# Editing a minibinder against ClpS

The target is ClpS from Alphaproteobacteria, an adapter protein that delivers substrates to the ATP-dependent Clp protease.

Target sequence: MLDDERDLTTETKVRTERPKLYKVILLNDDFTPREFVTKVLQAVFRMGESEALGVMMTAHRRGACVVAVFTREVAEEKAKTATELGRQAGFPLTFTTEREE

The starting design is a 75-residue minibinder: MDYRREIRRLLRYIEAAIRRLKREGAEDEARKLERILRHYRSKKTLKEKYWALKAAEWKAEFALMDAEERKRRRR

Folding the sequences together gives this model.
């Protein structure tokens, strides 16, 4: 009764485990045309044109730019989808994921 | 699309950007563009050359914008 073996303890454990969030990160590259990067950002991440420009500028200046944050499975799926679109078109466009602290 | 004309225009633009960046001390940006030009020269078809230069074009635009912002900055 005093501790945790109750059904209420099970519900408490569920509440204490937060979903881990993952950043999706665009890596700078020198070989993907602007128009293609913009199309991918709009299609996969639903960015407007001016947001996409800002992301590309940040990636150019700093080497990378966070594009979005999702749960692990969603972030990995979107990064994989976006990277595969680049590969299918013959560009080295790369999106990675990283756990948000 | 006239790929030969566009390639000449893009090369002229990118080469001018490299010269300006070097004059202004932006050696890392100039070196990056020179690397992209080596990549362009390795392409075999006009279409591939064109797309390699289109990638370089916006990198040059960003580099020049950054350099221009530095010149206009006043404290």
């Amino acid at each position: 009764m005093l501790d945790d073996e109750r059904d209420l303890t099970t519900e408490t454990k569920v509440r204490t485990e937060r979903p881990k969030l993952y950043k999706v990160i665009l890596l700078n590259d020198d070989f993907t045309p602007r128009e293609f990067v913009t199309k991918v950002l709009q299609a996969v991440f639903r960015m407007g044109e001016s947001e996409a420009l800002g992301v590309m500028m940040t990636a150019h200046r700093r080497g990378a730019c966070v594009v979005a944050v999702f749960t692990r499975e969603v972030a990995e799926e979107k990064a994989k989808t976006a990277t595969e679109l680049g590969r299918q078109a013959g560009f080295p466009l790369t999106f990675t994921t990283e756990r948000e602290e | 699309m006239d790929y030969r004309r566009e390639i000449r225009r893009l090369l002229r633009y990118i080469e001018a950007a490299i010269r300006r960046l070097k004059r202004e001390g932006a050696e890392d940006e100039a070196r990056k563009l020179e690397r992209i030009l080596r990549h362009y020269r390795s392409k075999k078809t006009l279409k591939e050359k064109y797309w390699a230069l289109k990638a370089a074009e916006w990198k040059a635009e960003f580099a020049l914008m950054d350099a221009e912002e530095r010149k206009r900055r006043r404290r």

The site on ClpS combines a loop with neighboring helices. The loop runs from polar N28, D29 and D30 through F31, T32 and P33. The helices contribute a hydrophobic patch of L53, M56 and M57, along with H60 and the charged R34, E35 and R61. The binder meets this surface with its second and third helices.

All structures and outcomes here are computational predictions, and nothing has been measured by experiment. Each mutant is made from, and compared with, the best design so far, called the reference.

## 1. D66W

D66W is strongly disfavored by the calculation. In the reference, this helix 3 aspartate rests against target R61 and forms a salt bridge with it. Tryptophan removes the charge and adds bulk, either of which could hurt, and the mutant has no reliable docked position.

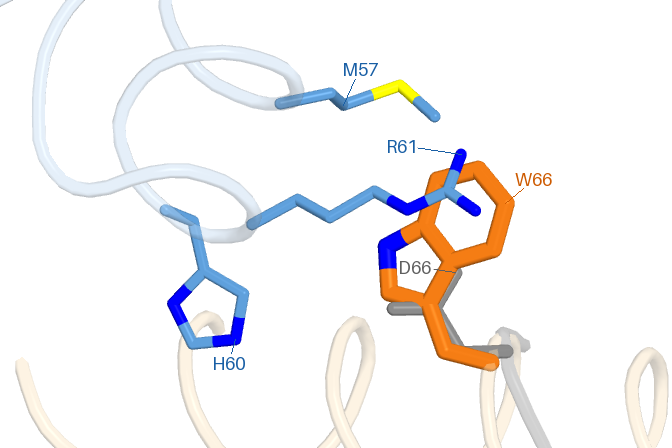
D66W beside target M57, H60 and R61, with the old side chain in gray, the new one in orange and target residues in blue. The close-ups each come from a single predicted structure, whose polar contacts are dashed; a bond that most other predictions lack is treated as absent in the text.

## 2. W58F

With W58F, predicted binding is greatly reduced. The helix 3 tryptophan lies against target P33, R34 and M56 and hydrogen-bonds to the backbone of target T32. Phenylalanine is still aromatic but cannot make that bond. This may contribute, though the model cannot place the mutant well enough to tell.

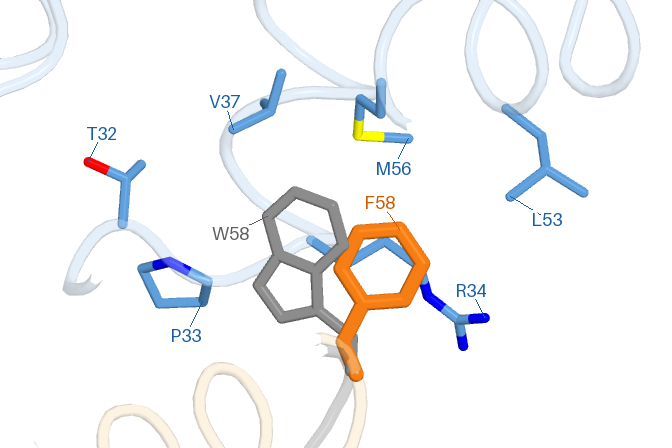
W58F among target T32, P33, R34, L53 and M56.

## 3. K32R

K32R improves the modelled interface. The lysine on helix 2 only grazes target H60, whereas arginine packs against both H60 and D30 of the target and forms a salt bridge with D30. Its broad, flat guanidinium group probably spans those residues better than lysine's small amine. This mutant becomes the reference.

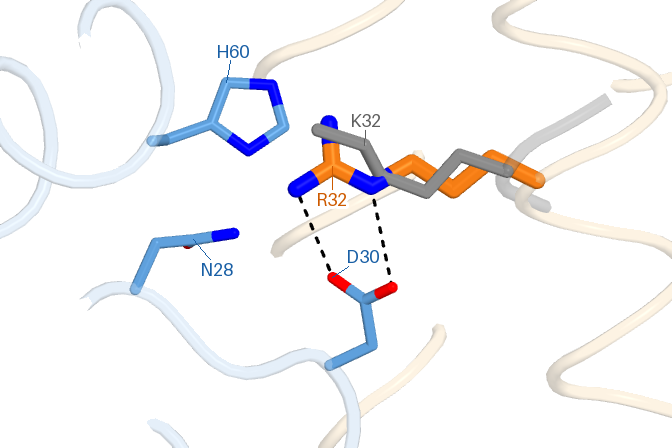
K32R with target N28, D30 and H60.

## 4. H39L

The H39L mutant is predicted to bind much more weakly. Histidine on helix 2 sits against target F31, and with leucine no dependable pose emerges. Hydrophobicity alone appears insufficient here: a flat ring may suit the target's phenylalanine better than a branched side chain does.

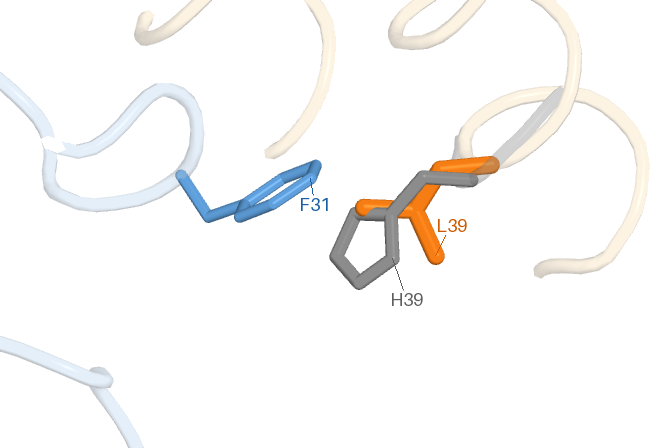
H39L next to target F31.

## 5. K54N

The modelled interface deteriorates sharply with K54N. This helix 3 lysine forms a salt bridge with target E35, and asparagine is both shorter and neutral. Losing the charge pair is a likely cause, although the mutant's placement is too uncertain to show new contacts.

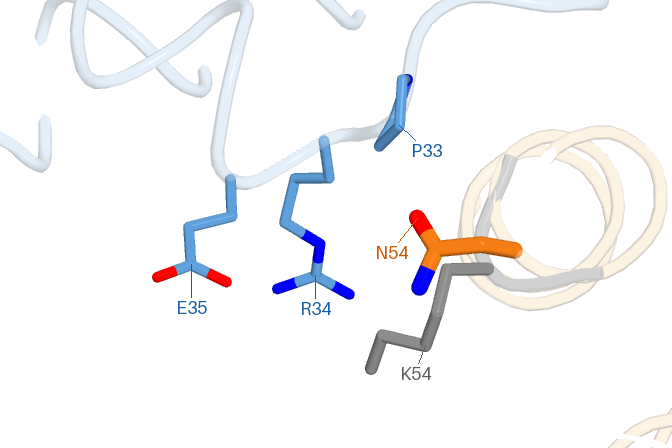
K54N near target P33, R34 and E35.

## 6. A55Q

A55Q greatly reduces predicted binding. The alanine's methyl group, on helix 3, tucks against F31 and T32 of the target loop. The model finds no convincing arrangement with glutamine, which suggests that the helix approaches the loop too closely to admit a longer side chain.

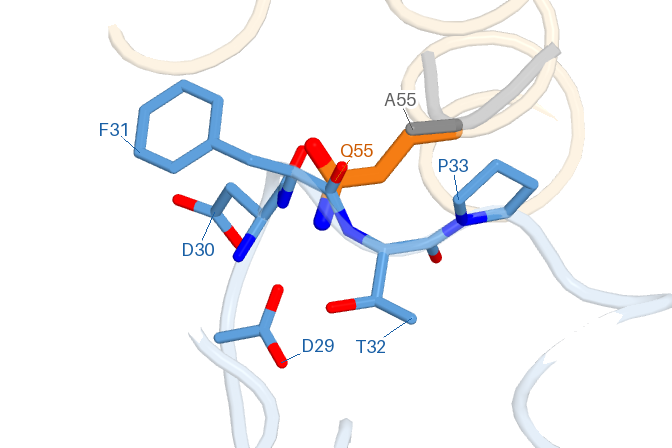
A55Q laid onto the reference pose, with the target loop from D29 to P33.

## 7. I36L

Predicted binding is essentially unchanged by I36L. In the reference, this helix 2 isoleucine contacts target D30. Leucine keeps that contact and also reaches target F31, but binder R32 stops packing against D30. The gain and loss may offset each other, and the reference keeps isoleucine.

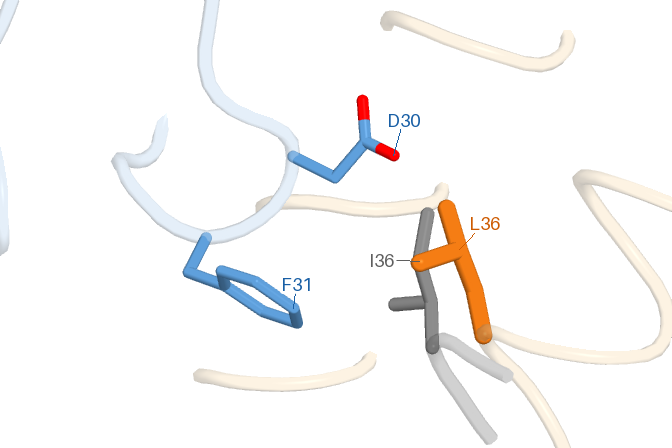
I36L beside target D30 and F31.

## 8. W58Y

The calculation disfavors W58Y. Tyrosine preserves the packing against target P33, R34 and M56 but loses the hydrogen bond to the target's T32 backbone. A new salt bridge between binder K59 and target D30 apparently does not compensate. Together with W58F, this suggests that if a large ring occupies this spot, it does better when it also bonds to the loop.

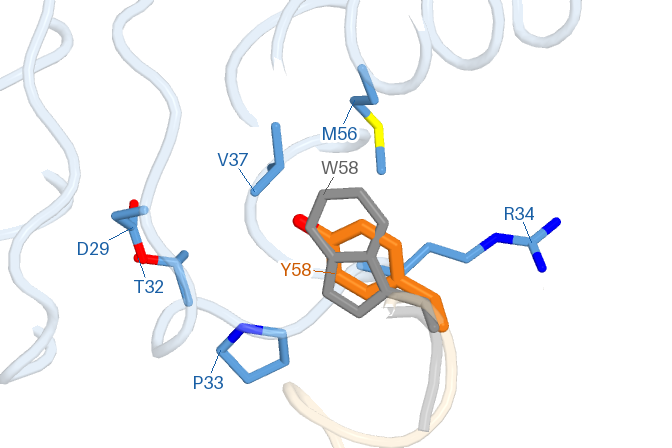
W58Y among target T32, P33, R34 and M56.

## 9. W51S and A55I

Combining W51S and A55I makes the modelled interface deteriorate severely, leaving no trustworthy pose. Serine removes the helix 3 ring that rests on target P33, while isoleucine adds branched bulk where alanine meets target F31 and T32. Lost packing, crowding or both could be responsible.

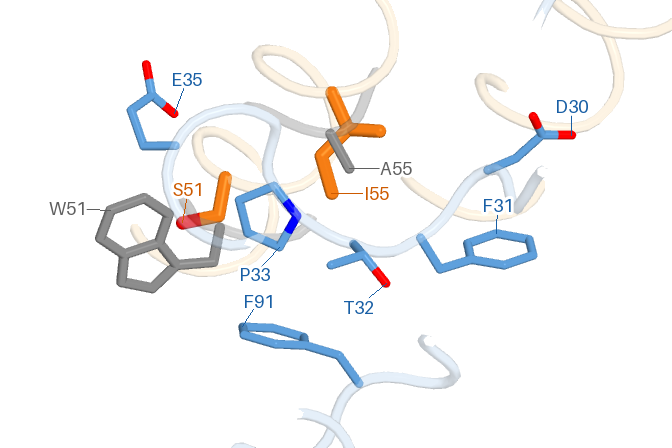
W51S and A55I with target F31, T32, P33 and F91.

## 10. A55M

A55M is heavily disfavored by the calculation. Methionine is flexible and nonpolar, yet the model cannot settle on a complex when it replaces the alanine against target F31 and T32. Since polar glutamine fares similarly, size looks like the shared problem.

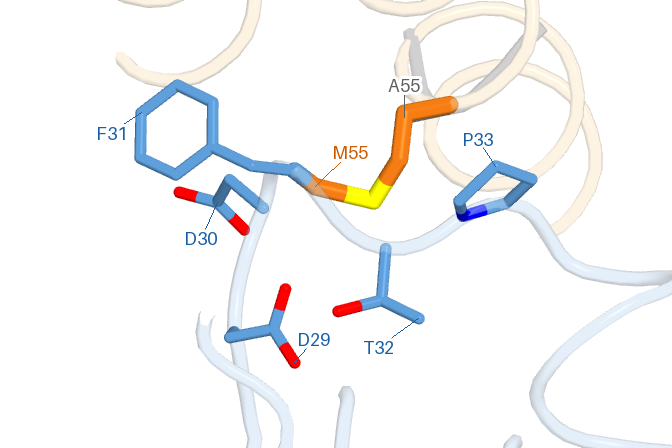
A55M and the target loop from D29 to P33.

## 11. W58V and F62I

The mutant carrying W58V and F62I is predicted to bind far more weakly. In the reference, binder W58 engages target T32, P33, R34 and M56, while binder F62, a helical turn away, covers target L53, M56, M57 and H60. With smaller, branched side chains at both positions, the docking becomes uncertain. They may cover this surface poorly, but neither edit can be blamed alone.

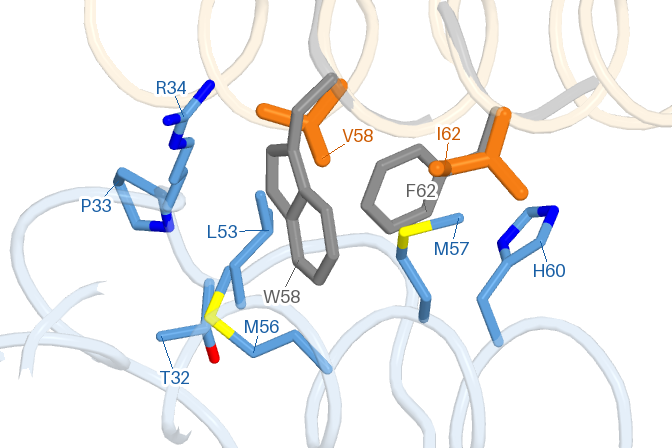
W58V and F62I laid onto the reference pose, with target P33, R34, L53, M56, M57 and H60.

## 12. A55K

With A55K, predicted binding is reduced. The binder adopts a different pose: where alanine touched target F31 and T32, lysine instead packs and forms a salt bridge with target E77, close to the like charge of target K80. The move fits the idea that a long side chain has no room at the original site.

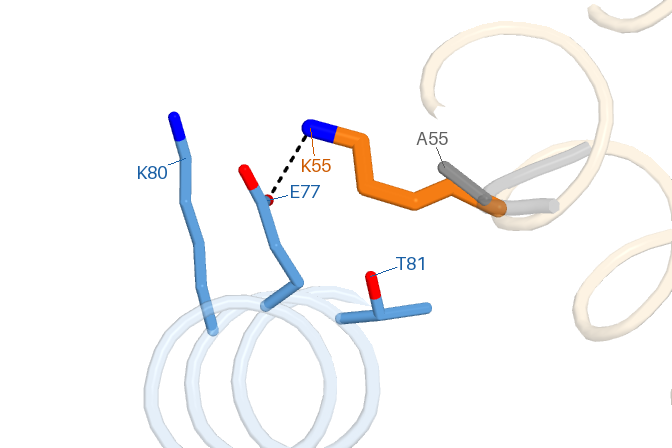
A55K with target E77, K80 and T81, the old binder laid onto the new pose.

## 13. A63G

A63G is favored by the calculation. Alanine and glycine alike only brush target H60 from this helix 3 position, and the gains appear elsewhere. Binder E29 now packs against H60, binder R32 hydrogen-bonds to the H60 backbone, and binder K59 forms a salt bridge with target D30. Removing the methyl group may let these neighbors settle closer. A63G joins K32R in the reference.

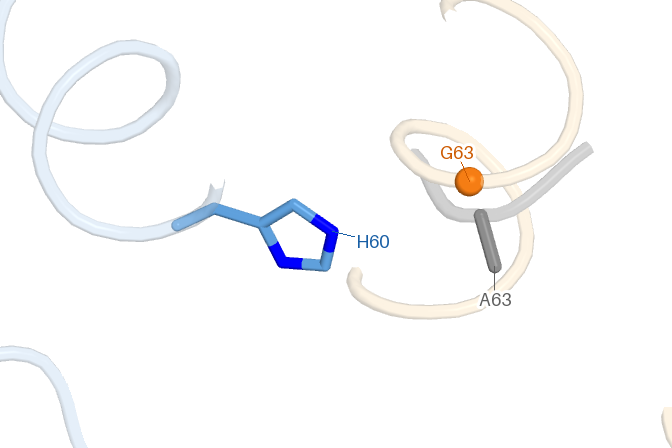
A63G next to target H60.

## 14. R32T and W58R

Predicted binding is steeply reduced when R32T accompanies W58R, and no credible pose remains. Threonine lacks the charge and reach with which binder R32 holds target D30 and H60. Arginine at binder position 58 would bring a positive charge near target R34, where tryptophan had packed. Either change could account for the result.

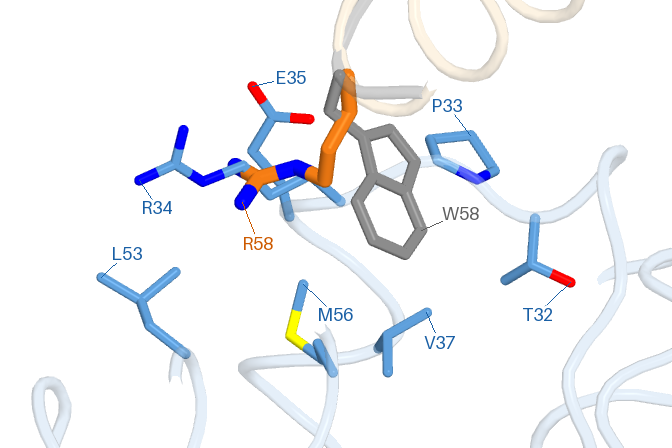
W58R laid onto the reference pose, with target T32, P33, R34, E35 and M56.

## 15. I36K and D66E

The pair I36K and D66E is strongly disfavored by the calculation. In the reference, binder I36 lies against target D30 and binder D66 against target R61. Both new side chains carry charges complementary to those partners, yet the complex cannot be modelled reliably. Their extra length may fit badly, but the contacts do not reveal the cause.

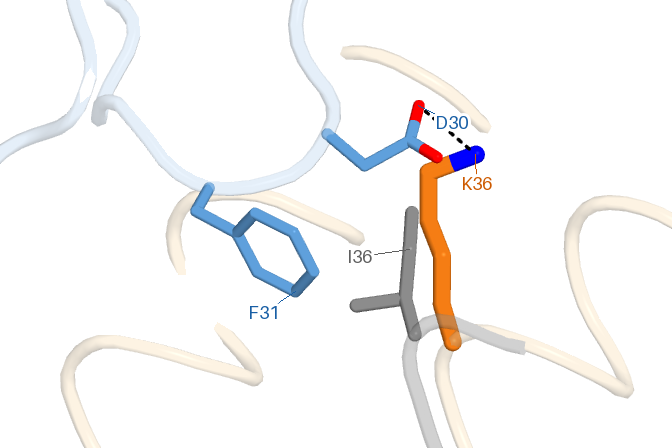
I36K beside target D30 and F31.

## 16. M65I

M65I leaves predicted binding about where it was. Methionine and isoleucine both rest against target M57 from helix 3, so this contact seems tolerant of either hydrophobic shape. The reference retains methionine.

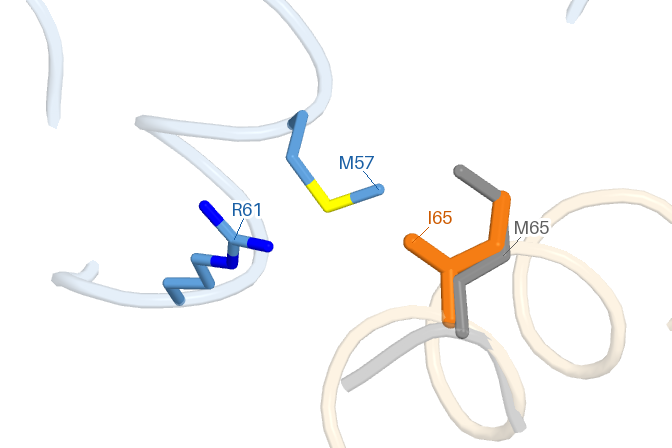
M65I with target M57 and R61.

## 17. H39Y and W58G

With H39Y and W58G together, the modelled interface improves. Tyrosine keeps a ring against target F31. Glycine gives up tryptophan's packing and hydrogen bond, and only skims target R34. Around it, new packing appears: binder W51 against target F91, binder K54 against target P33, and binder F62 against target R34.

Removing the large side chain may let helix 3 reseat, and tyrosine may suit F31 better than histidine does. Neither edit is tested alone, so the credit belongs to the pair, and both are carried forward.

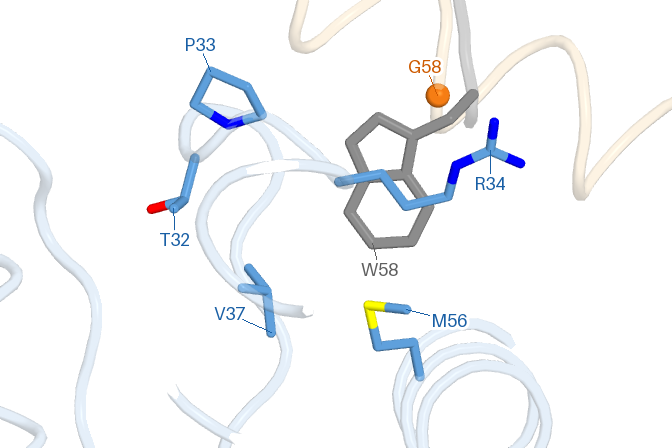
W58G among target T32, P33, R34 and M56.

## The final design

The best design carries K32R, H39Y, W58G and A63G. It is predicted to bind much more tightly than the starting design, and its interface is modelled with confidence.

Final sequence: MDYRREIRRLLRYIEAAIRRLKREGAEDEARRLERILRYYRSKKTLKEKYWALKAAEGKAEFGLMDAEERKRRRR

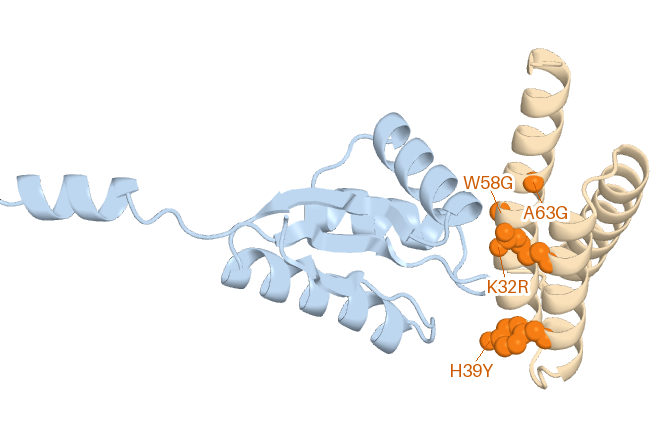
The whole final complex, with the target in pale blue, the binder in pale orange and side chains that differ from the start as orange spheres.

## What ClpS wants from a binder

The predictions favor aromatic rings on the target's nonpolar surfaces. Binder Y39 meets target F31, binder W51 meets target P33 and F91, and binder F62 covers the target's L53, M56 and M57 patch while reaching R34 and H60. The case for W51 and F62 rests on contacts and paired edits. Binder position 55, against the target loop, is best kept as alanine.

Around this packing, the calculation favors complementary charges. Binder R32 and R35 pair with target D30, binder K54 with target E35, binder E61 with target R34, and binder D66 and E69 with target R61. Binder E29, R32 and K59 hydrogen-bond to target H60, with glycine favored nearby at binder position 63. K59 also bonds to target N28 and the backbone of target D29.

Binder position 58 appears to depend on context. Tryptophan is preferred to the other aromatics tried, yet glycine is favored in combination with Y39. Leucine at binder position 36 and isoleucine at 65 are tolerated without predicted gain.

The changes to avoid in the binder, according to these predictions, are a larger side chain at 55, leucine in place of the ring at 39, and neutral replacements such as K54N and D66W that remove the partners of target E35 and R61.